Client: The target is a bacterial LpdD-like chaperone-like domain-containing protein.

Target sequence: MFTVATREGVRDLQASVQVIGTDILVAIRGGTRPHIGAVAVAQPRPSLRDPGKTSATASVFCFPGHKEDELVKAAAEAMAAALNARVVVTAGVHWDDLDDADIRTIIRNTRVLGDLIIERLTREKKEDTAEND

Starting binder: DYFPEFDENEGPGTYLDLALAMFLYAQQDDERRFRRFRDEYRRRYGDRLPRLRRMIQDYYDRYFDPDYYYNQ

Structure prediction before any mutation:
């Protein structure tokens, strides 16, 4: 299990990542009241639109009163496709009084967070393959 | 008002950026601001990315449309 985080203070996100065999569990949190608002389970599949590329499909559950359902769905599908692995994502994030610059910052931080997770998991997979050679 | 750049060739990453923007604007509980985001999305993308177009309408219906339960 490892944790990644962005470094912008109150507009930061954090993710806890656990590898379970080939499956991946990710818990995203951020803002002033971290929680679990929704969960998505994504499975990779071949792309119907672009043969030779990997796509993914997710199932989503959202707790009443929360809005993270589309966020976790998009994140889980993106990660499952990039990693060609089953991915489970939870997210619970809350920020009040965001201006447009704040929204841009959070979007950039989320992209960075996803890239860090994917890069680290991809590197560990290559290292395991090299050791078995 | 912020609207992330869209590149059709970026795939799931661009989709995530737009889904996150939609979520953040909805979370601010400001209907006029959310409508401006929705209208700009429609102007930029038209009928492209139909999942996101449906998501924007579903968010609006769930959180800002007072008649939501009568339309189910």
């Amino acid at each position: 299990m490892f944790t990644v985080a962005t470094r912008e203070g109150v507009r930061d996100l954090q993710a806890s990542v656990q590898v379970i065999g080939t499956d991946i569990l990710v818990a995203i949190r951020g803002g002033t009241r971290p929680h679990i608002g929704a969960v998505a389970v994504a499975q990779p599949r071949p792309s119907l639109r672009d043969p030779g590329k990997t796509s993914a499909t997710a199932s989503v559950f959202c707790f009443p009163g929360h809005k993270e359902d589309e966020l976790v769905k998009a994140a889980a599908e993106a990660m499952a496709a990039a990693l060609n692995a089953r991915v489970v994502v939870t997210a619970g994030v809350h920020w009040d009084d965001l201006d447009d610059a704040d929204i841009r910052t959070i979007i950039r931080n989320t992209r960075v967070l996803g890239d860090l997770i994917i890069e680290r998991l991809t590197r560990e997979k290559k290292e395991d393959t090299a050791e078995n050679d | 008002d912020y609207f992330p750049e869209f590149d059709e060739n970026e795939g799931p990453g661009t989709y995530l950026d737009l889904a996150l923007a939609m979520f953040l604007y909805a979370q601010q509980d400001d209907e006029r601001r959310f409508r401006r985001f929705r209208d700009e999305y429609r102007r930029r993308y038209g009928d492209r990315l139909p999942r996101l177009r449906r998501m924007i309408q579903d968010y609006y219906d769930r959180y800002f449309d007072p008649d939501y339960y009568y339309n189910q």

Consultant: Every structure and change in binding described here is a prediction, with no measurement behind it.

Client: The first design changes binder aspartate 17 to glutamate and tyrosine 59 to aspartate. Asp17, in helix 1, touches target Ile107 and forms a salt bridge with Arg111. Tyr59, in helix 3, contacts target Glu70 and hydrogen-bonds to the Lys67 backbone.

Consultant: Predicted binding is weaker. Glu17 keeps both contacts, but Asp59 has no steady partner, and binder Ala26 and Tyr63 also lose interactions. That suggests position 59 is responsible, without proving it.

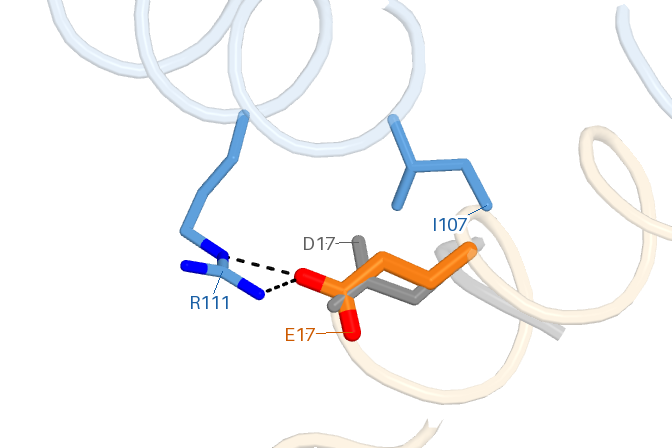
Aspartate 17 to glutamate near target Ile107 and Arg111, with the old side chain gray, the new one orange and target residues blue. Each close-up shows one of several predicted models, with close polar atoms joined by dashes; the text goes by what most predictions agree on, which may be fewer bonds.

Client: What about glutamine 27 to leucine? This helix 1 glutamine touches target His94 and hydrogen-bonds to the backbone at Val93 and Trp95.

Consultant: It is predicted to weaken binding greatly, leaving no reliable bound structure. Leucine's side chain cannot form those hydrogen bonds, which is the likely cause.

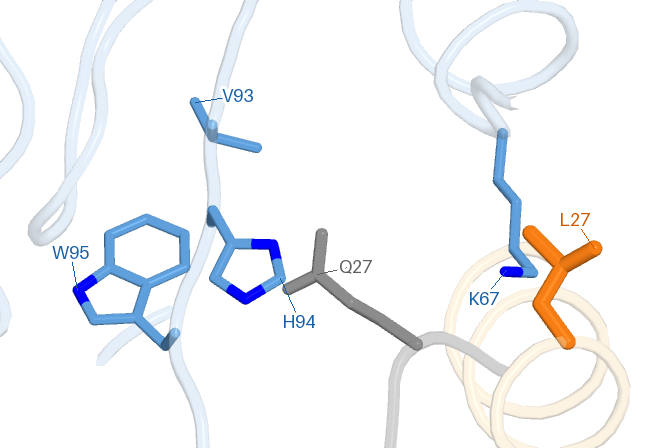
Glutamine 27 to leucine, overlaid on the parent pose beside target Val93, His94 and Trp95.

Client: Next are tyrosine 2 to phenylalanine and leucine 20 to glutamine. Tyr2, in the opening loop, touches target Asp100; Leu20, in helix 1, sits among target Leu71, Ile106, Ile107 and Thr110.

Consultant: Predicted binding is much weaker, and the binder's placement is uncertain. A long polar side chain may suit that largely hydrophobic patch poorly, though neither mutation is isolated.

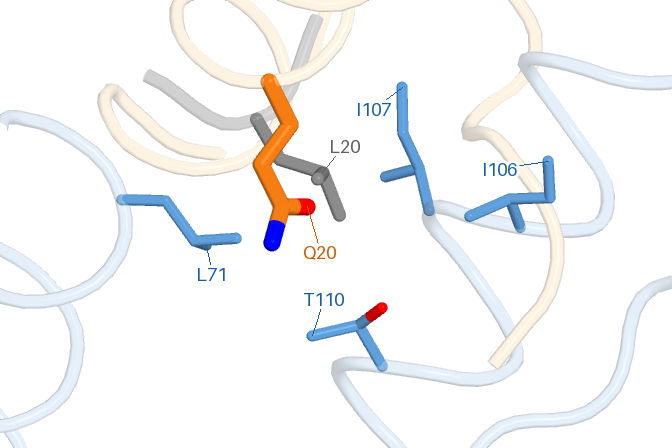
Leucine 20 to glutamine, overlaid on the parent pose among target Leu71, Ile106, Ile107 and Thr110.

Client: And alanine 21 to glycine with phenylalanine 23 to proline, both in helix 1? Ala21 grazes target Ile107, while Phe23 rests against target Lys67, Glu68 and Val93.

Consultant: The pair is predicted to weaken binding sharply, with no dependable complex. Both replacements tend to destabilize helices, and the aromatic ring is gone, so folding and packing could each suffer.

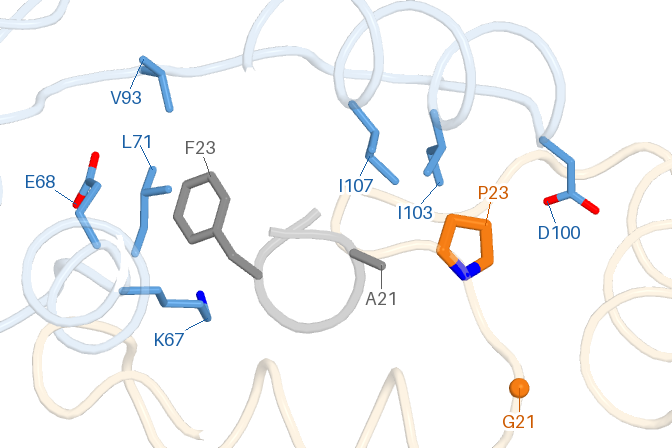
Phenylalanine 23 to proline and alanine 21 to glycine, overlaid on the parent pose near target Lys67, Glu68, Val93 and Ile107.

Client: How does aspartate 17 to glutamine fare, at the contact with target Ile107 and Arg111?

Consultant: Predicted binding is about the same, so the parent sequence stays. Gln17 still touches Ile107, but the salt bridge disappears, as does binder Ala26's contact with target Lys67. The charge at position 17 appears dispensable.

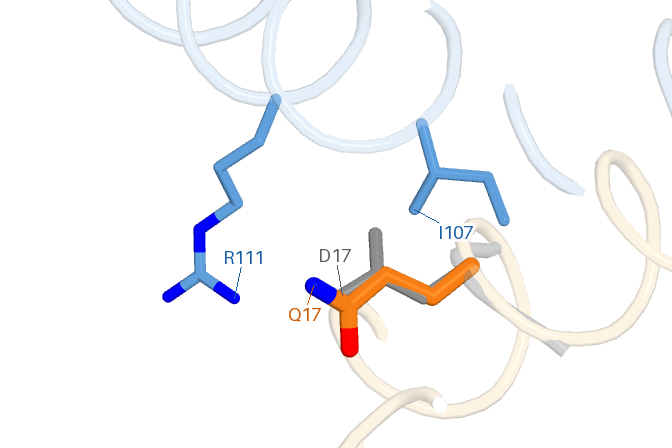
Aspartate 17 to glutamine beside target Ile107 and Arg111.

Client: Take tyrosine 25 to glutamate with arginine 33 to histidine. Tyr25, in helix 1, touches target Ile103 and hydrogen-bonds to Asp100. Arg33, in helix 2, forms a salt bridge with that aspartate and a hydrogen bond to the target's Leu98 backbone.

Consultant: Here predicted binding is far weaker, and the new contacts cannot be trusted. Adding an acid near Asp100 while removing its positive partner plausibly creates repulsion.

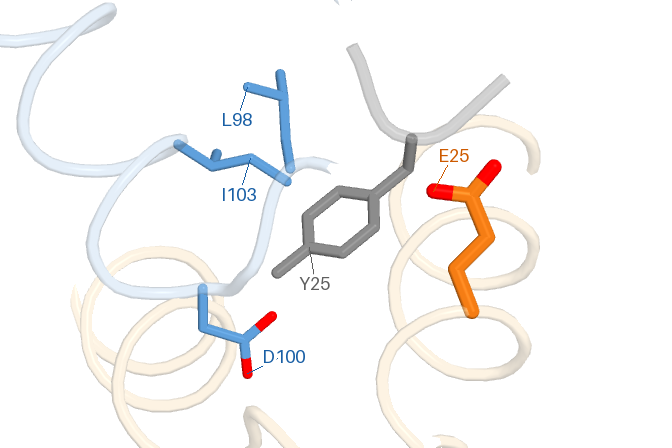
Tyrosine 25 to glutamate, overlaid on the parent pose near target Leu98, Asp100 and Ile103.

Client: What of aspartate 17 to tyrosine with glutamine 27 to phenylalanine? The old residues meet target Ile107 and Arg111, and target Val93 through Trp95, respectively.

Consultant: Together they are predicted to weaken binding severely, and no clear arrangement emerges. Losing glutamine's hydrogen bonds could be enough, although the bulky tyrosine may contribute.

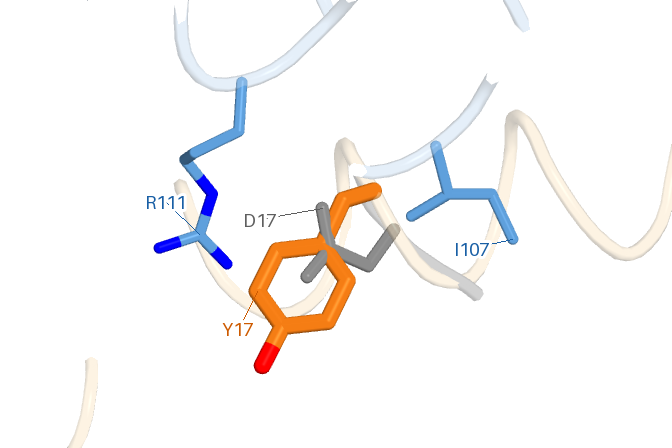
Aspartate 17 to tyrosine, overlaid on the parent pose beside target Ile107 and Arg111.

Client: And tyrosine 59 to glutamate alone, where the tyrosine meets target Glu70 and the Lys67 backbone?

Consultant: Predicted binding is weaker. Glu59 touches Glu70 but loses the hydrogen bond and brings negative charge close to target Asp69 and Glu70. Binder Ala26 and Tyr63 again lose interactions. This acidic patch seems to disfavor either acid at position 59.

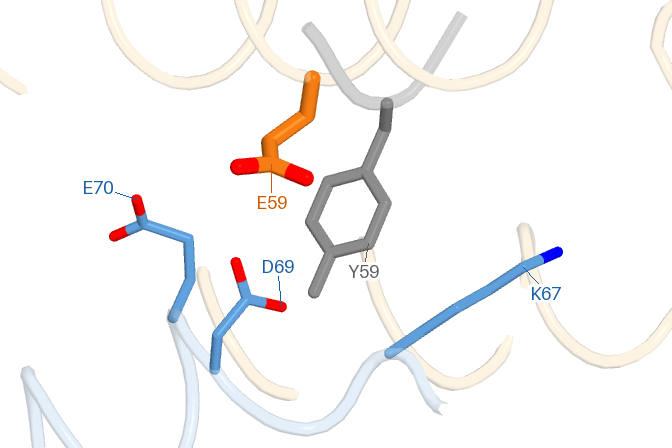
Tyrosine 59 to glutamate near target Lys67, Asp69 and Glu70.

Client: What does tyrosine 2 to leucine do to the loop that touches target Asp100?

Consultant: It leaves predicted binding essentially unchanged and is not kept. Leu2 only brushes target Asp100 and Arg104, suggesting that the ring contributes little.

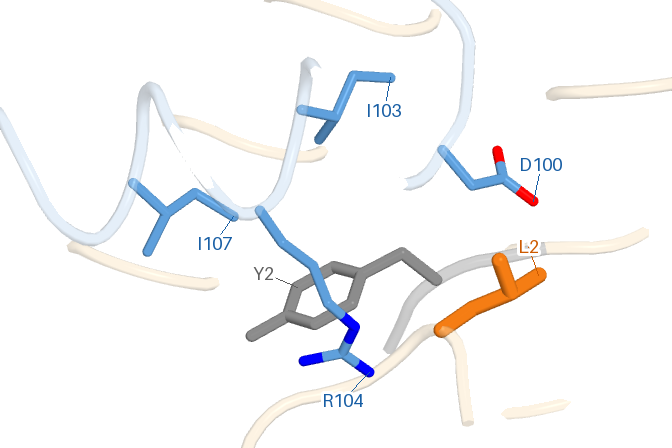
Tyrosine 2 to leucine near target Asp100 and Arg104.

Client: Consider phenylalanine 23 to lysine with arginine 33 to asparagine. Phe23 lies against target Lys67, Glu68 and Val93; Arg33 engages target Leu98 and Asp100.

Consultant: Predicted binding is much weaker, with no trustworthy placement. Lysine lacks the ring's broad packing surface, and asparagine cannot form a salt bridge. Either loss could matter.

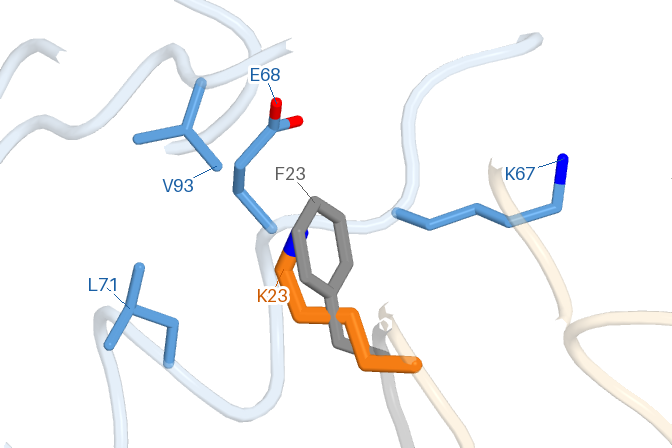
Phenylalanine 23 to lysine near target Lys67, Glu68 and Val93.

Client: How about leucine 16 to tyrosine with leucine 24 to phenylalanine, in helix 1? Leu16 contacts target Ala74 and Ala75; Leu24 nestles among target Trp95, Leu98, Ile103 and Ile106.

Consultant: These are predicted to weaken binding greatly, leaving the complex unresolved. The larger rings may crowd one or both sites.

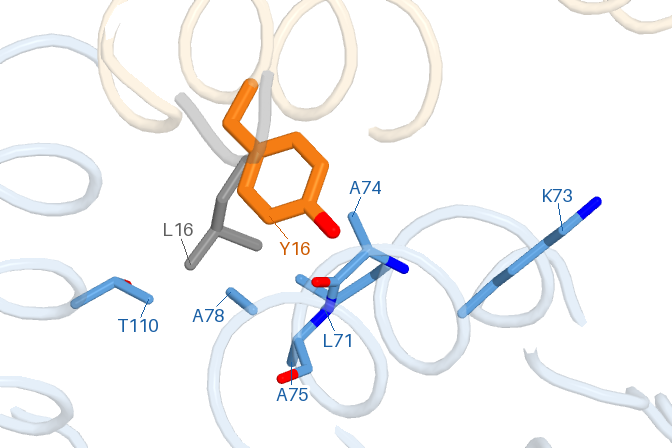
Leucine 16 to tyrosine, overlaid on the parent pose near target Ala74 and Ala75.

Client: And arginine 33 to lysine alone, at the link to target Asp100 and the Leu98 backbone?

Consultant: Predicted binding is far weaker, without a reliable bound structure. Positive charge alone seems insufficient; arginine's longer reach and branched tip probably let it hold both partners.

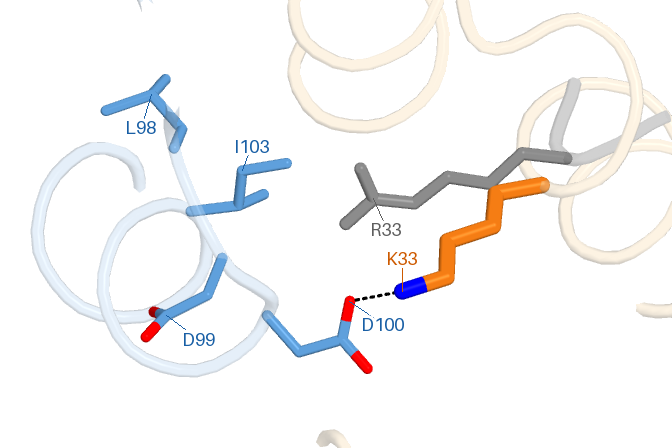
Arginine 33 to lysine near target Leu98 and Asp100.

Client: What about arginine 62 to asparagine? In helix 3, Arg62 forms a salt bridge with target Asp69.

Consultant: The mutation is predicted to weaken binding sharply, and the binder's position becomes uncertain. A short, neutral side chain presumably cannot complement the acidic patch.

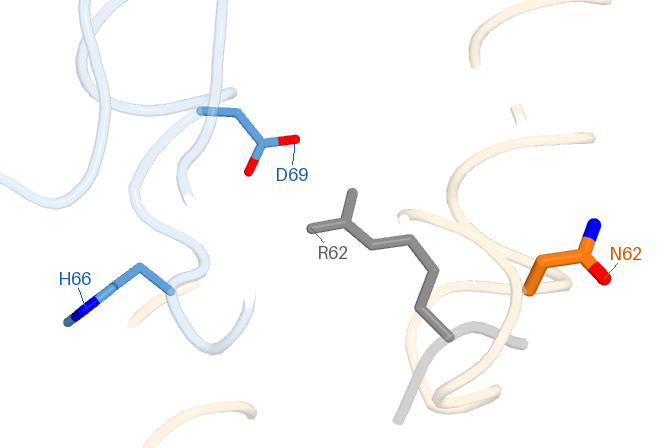
Arginine 62 to asparagine near target His66 and Asp69.

Client: And tyrosine 2 to asparagine, at the loop's contact with target Asp100?

Consultant: Predicted binding is stronger, and this becomes the parent sequence. Asn2 touches target Asp100 and Ala101, while binder Ala26 loses contact with target Lys67. A compact polar residue may fit better against the start of that target helix.

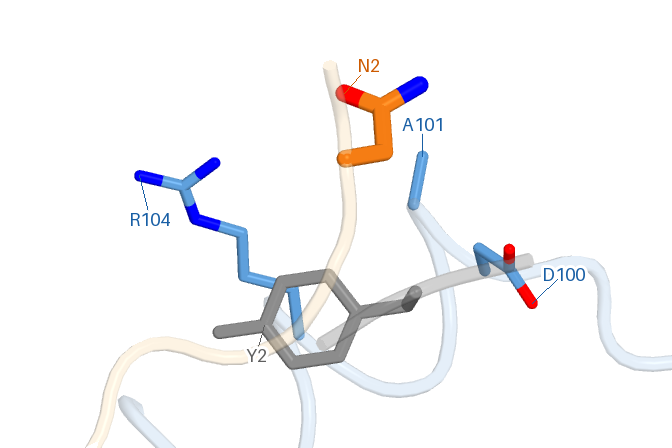
Tyrosine 2 to asparagine near target Asp100 and Ala101, with the old binder overlaid on the new pose.

Client: From there, what about alanine 19 to tyrosine with leucine 24 to tryptophan? Ala19, in helix 1, touches target Glu70; Leu24 occupies the target's hydrophobic patch around Leu98 and Ile103.

Consultant: Predicted binding is much weaker, and no dependable complex appears. Both mutations add considerable bulk, so crowding at either position is plausible.

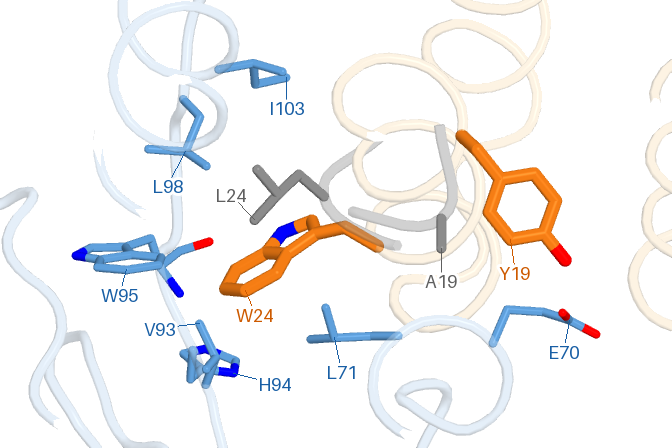
Leucine 24 to tryptophan and alanine 19 to tyrosine, overlaid on the parent pose near target Glu70, Trp95, Leu98 and Ile103.

Client: How does leucine 16 to glycine fare, where the leucine meets target Ala74 and Ala75?

Consultant: It is predicted to weaken binding greatly. Gly16 hardly reaches Ala74, binder Arg62 loses a salt bridge to target Glu70, and binder Tyr63 loses its packing against target Asp69. Glycine probably leaves a gap and may loosen the helix.

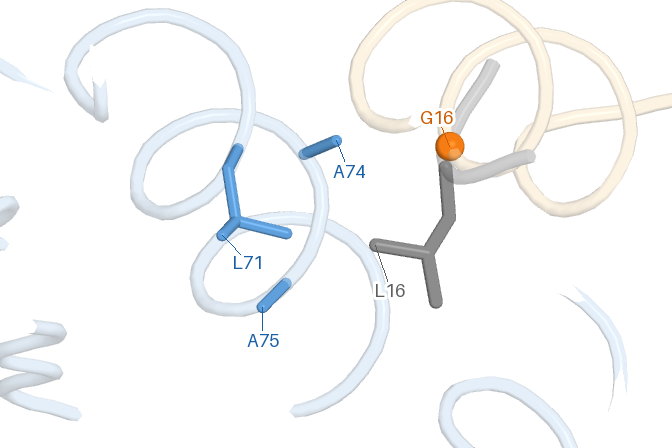
Leucine 16 to glycine near target Leu71, Ala74 and Ala75.

Client: And alanine 19 to arginine, where the alanine touches target Glu70?

Consultant: Predicted binding is far weaker, with no credible contacts to inspect. Despite the opposite charges, there may be too little room, which would also fit the design carrying tyrosine here.

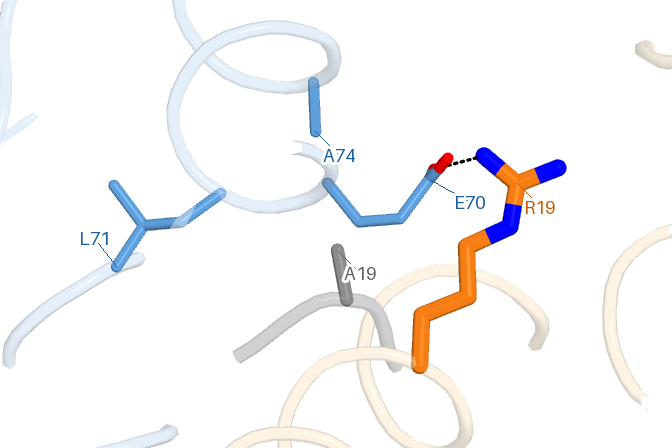
Alanine 19 to arginine near target Glu70, Leu71 and Ala74.

Client: Next are tyrosine 15 to phenylalanine and leucine 20 to threonine, in helix 1. Tyr15 now only grazes target Ala74; Leu20 contacts target Leu71, Ile106, Ile107 and Thr110.

Consultant: The pair is predicted to strengthen binding, and both join the parent sequence. Phe15 still grazes Ala74, and Thr20 keeps only the two isoleucines. Binder Ala21 and Ala26 gain contacts with target Ile107 and Lys67, respectively, while binder Leu24 loses target Trp95 and binder Tyr63 loses its hydrogen bond to the target's His66 backbone. The smaller threonine might let the helix settle differently, but the contacts do not clearly explain the gain, and neither mutation can take sole credit.

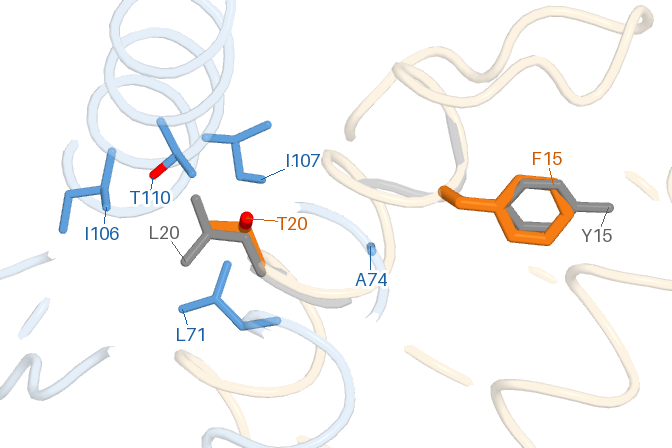
Leucine 20 to threonine and tyrosine 15 to phenylalanine near target Ala74, Ile106 and Ile107.

Client: What about tyrosine 63 to phenylalanine? In helix 3, Tyr63 lies against target Lys67 and Asp69 and hydrogen-bonds to the latter.

Consultant: Predicted binding is weaker, so tyrosine stays. Phe63 keeps only the Lys67 contact, although binder Thr20 gains one with target Thr110. The hydroxyl's bond to Asp69 probably matters.

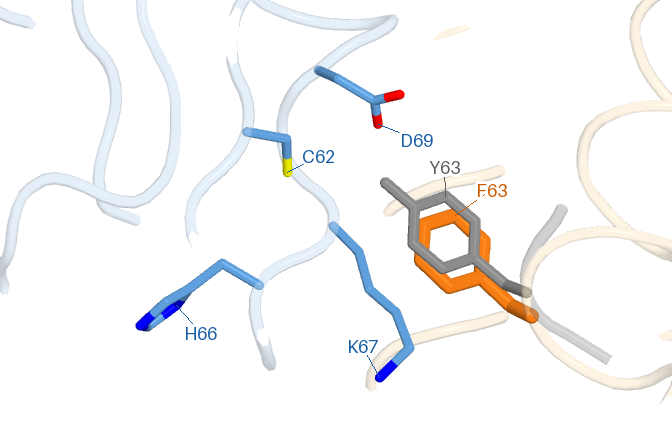
Tyrosine 63 to phenylalanine near target Lys67 and Asp69.

Client: Which design ranks best overall?

Consultant: The one combining tyrosine 2 to asparagine, tyrosine 15 to phenylalanine and leucine 20 to threonine. Its predicted binding is much stronger than the starting binder's, and its interface is modelled with confidence.

Its sequence: DNFPEFDENEGPGTFLDLATAMFLYAQQDDERRFRRFRDEYRRRYGDRLPRLRRMIQDYYDRYFDPDYYYNQ

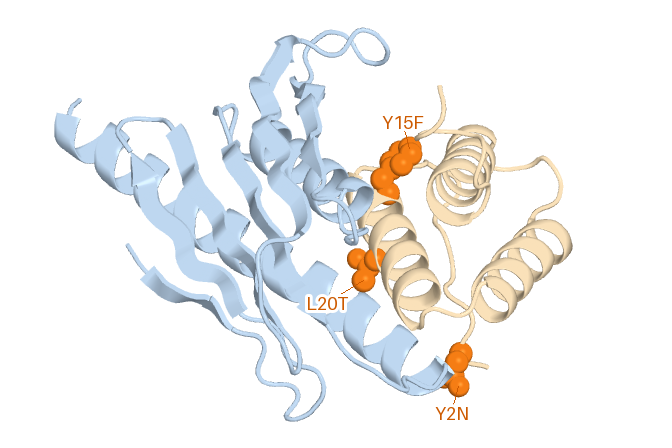
The whole final complex, with the target pale blue, the binder pale orange and side chains that differ from the start as orange spheres.

Client: So what does this target want from a binder?

Consultant: The predictions favor closely fitted side chains along binder helix 1: leucines at 16 and 24, a small alanine at 19 and a ring at 23, though the evidence for 23 and 24 comes only from paired mutations. They also favor Thr20 together with Phe15, and the compact, polar Asn2 in the loop.

Around that packing, they favor specific polar links: binder Gln27 to the target backbone at Val93 and Trp95, binder Arg33 to target Leu98 and Asp100, and binder Tyr59, Arg62 and Tyr63 to the target's stretch from Lys67 to Glu70. Binder Tyr25 and Gln28 also form modelled hydrogen bonds, but neither is varied alone. Position 17 tolerates neutral glutamine.

The predictions argue against acids at binder position 59, hydrophobic residues at 27, lysine in place of Arg33, added bulk at the snug helix 1 positions, and glycine or proline replacing that helix's packing residues.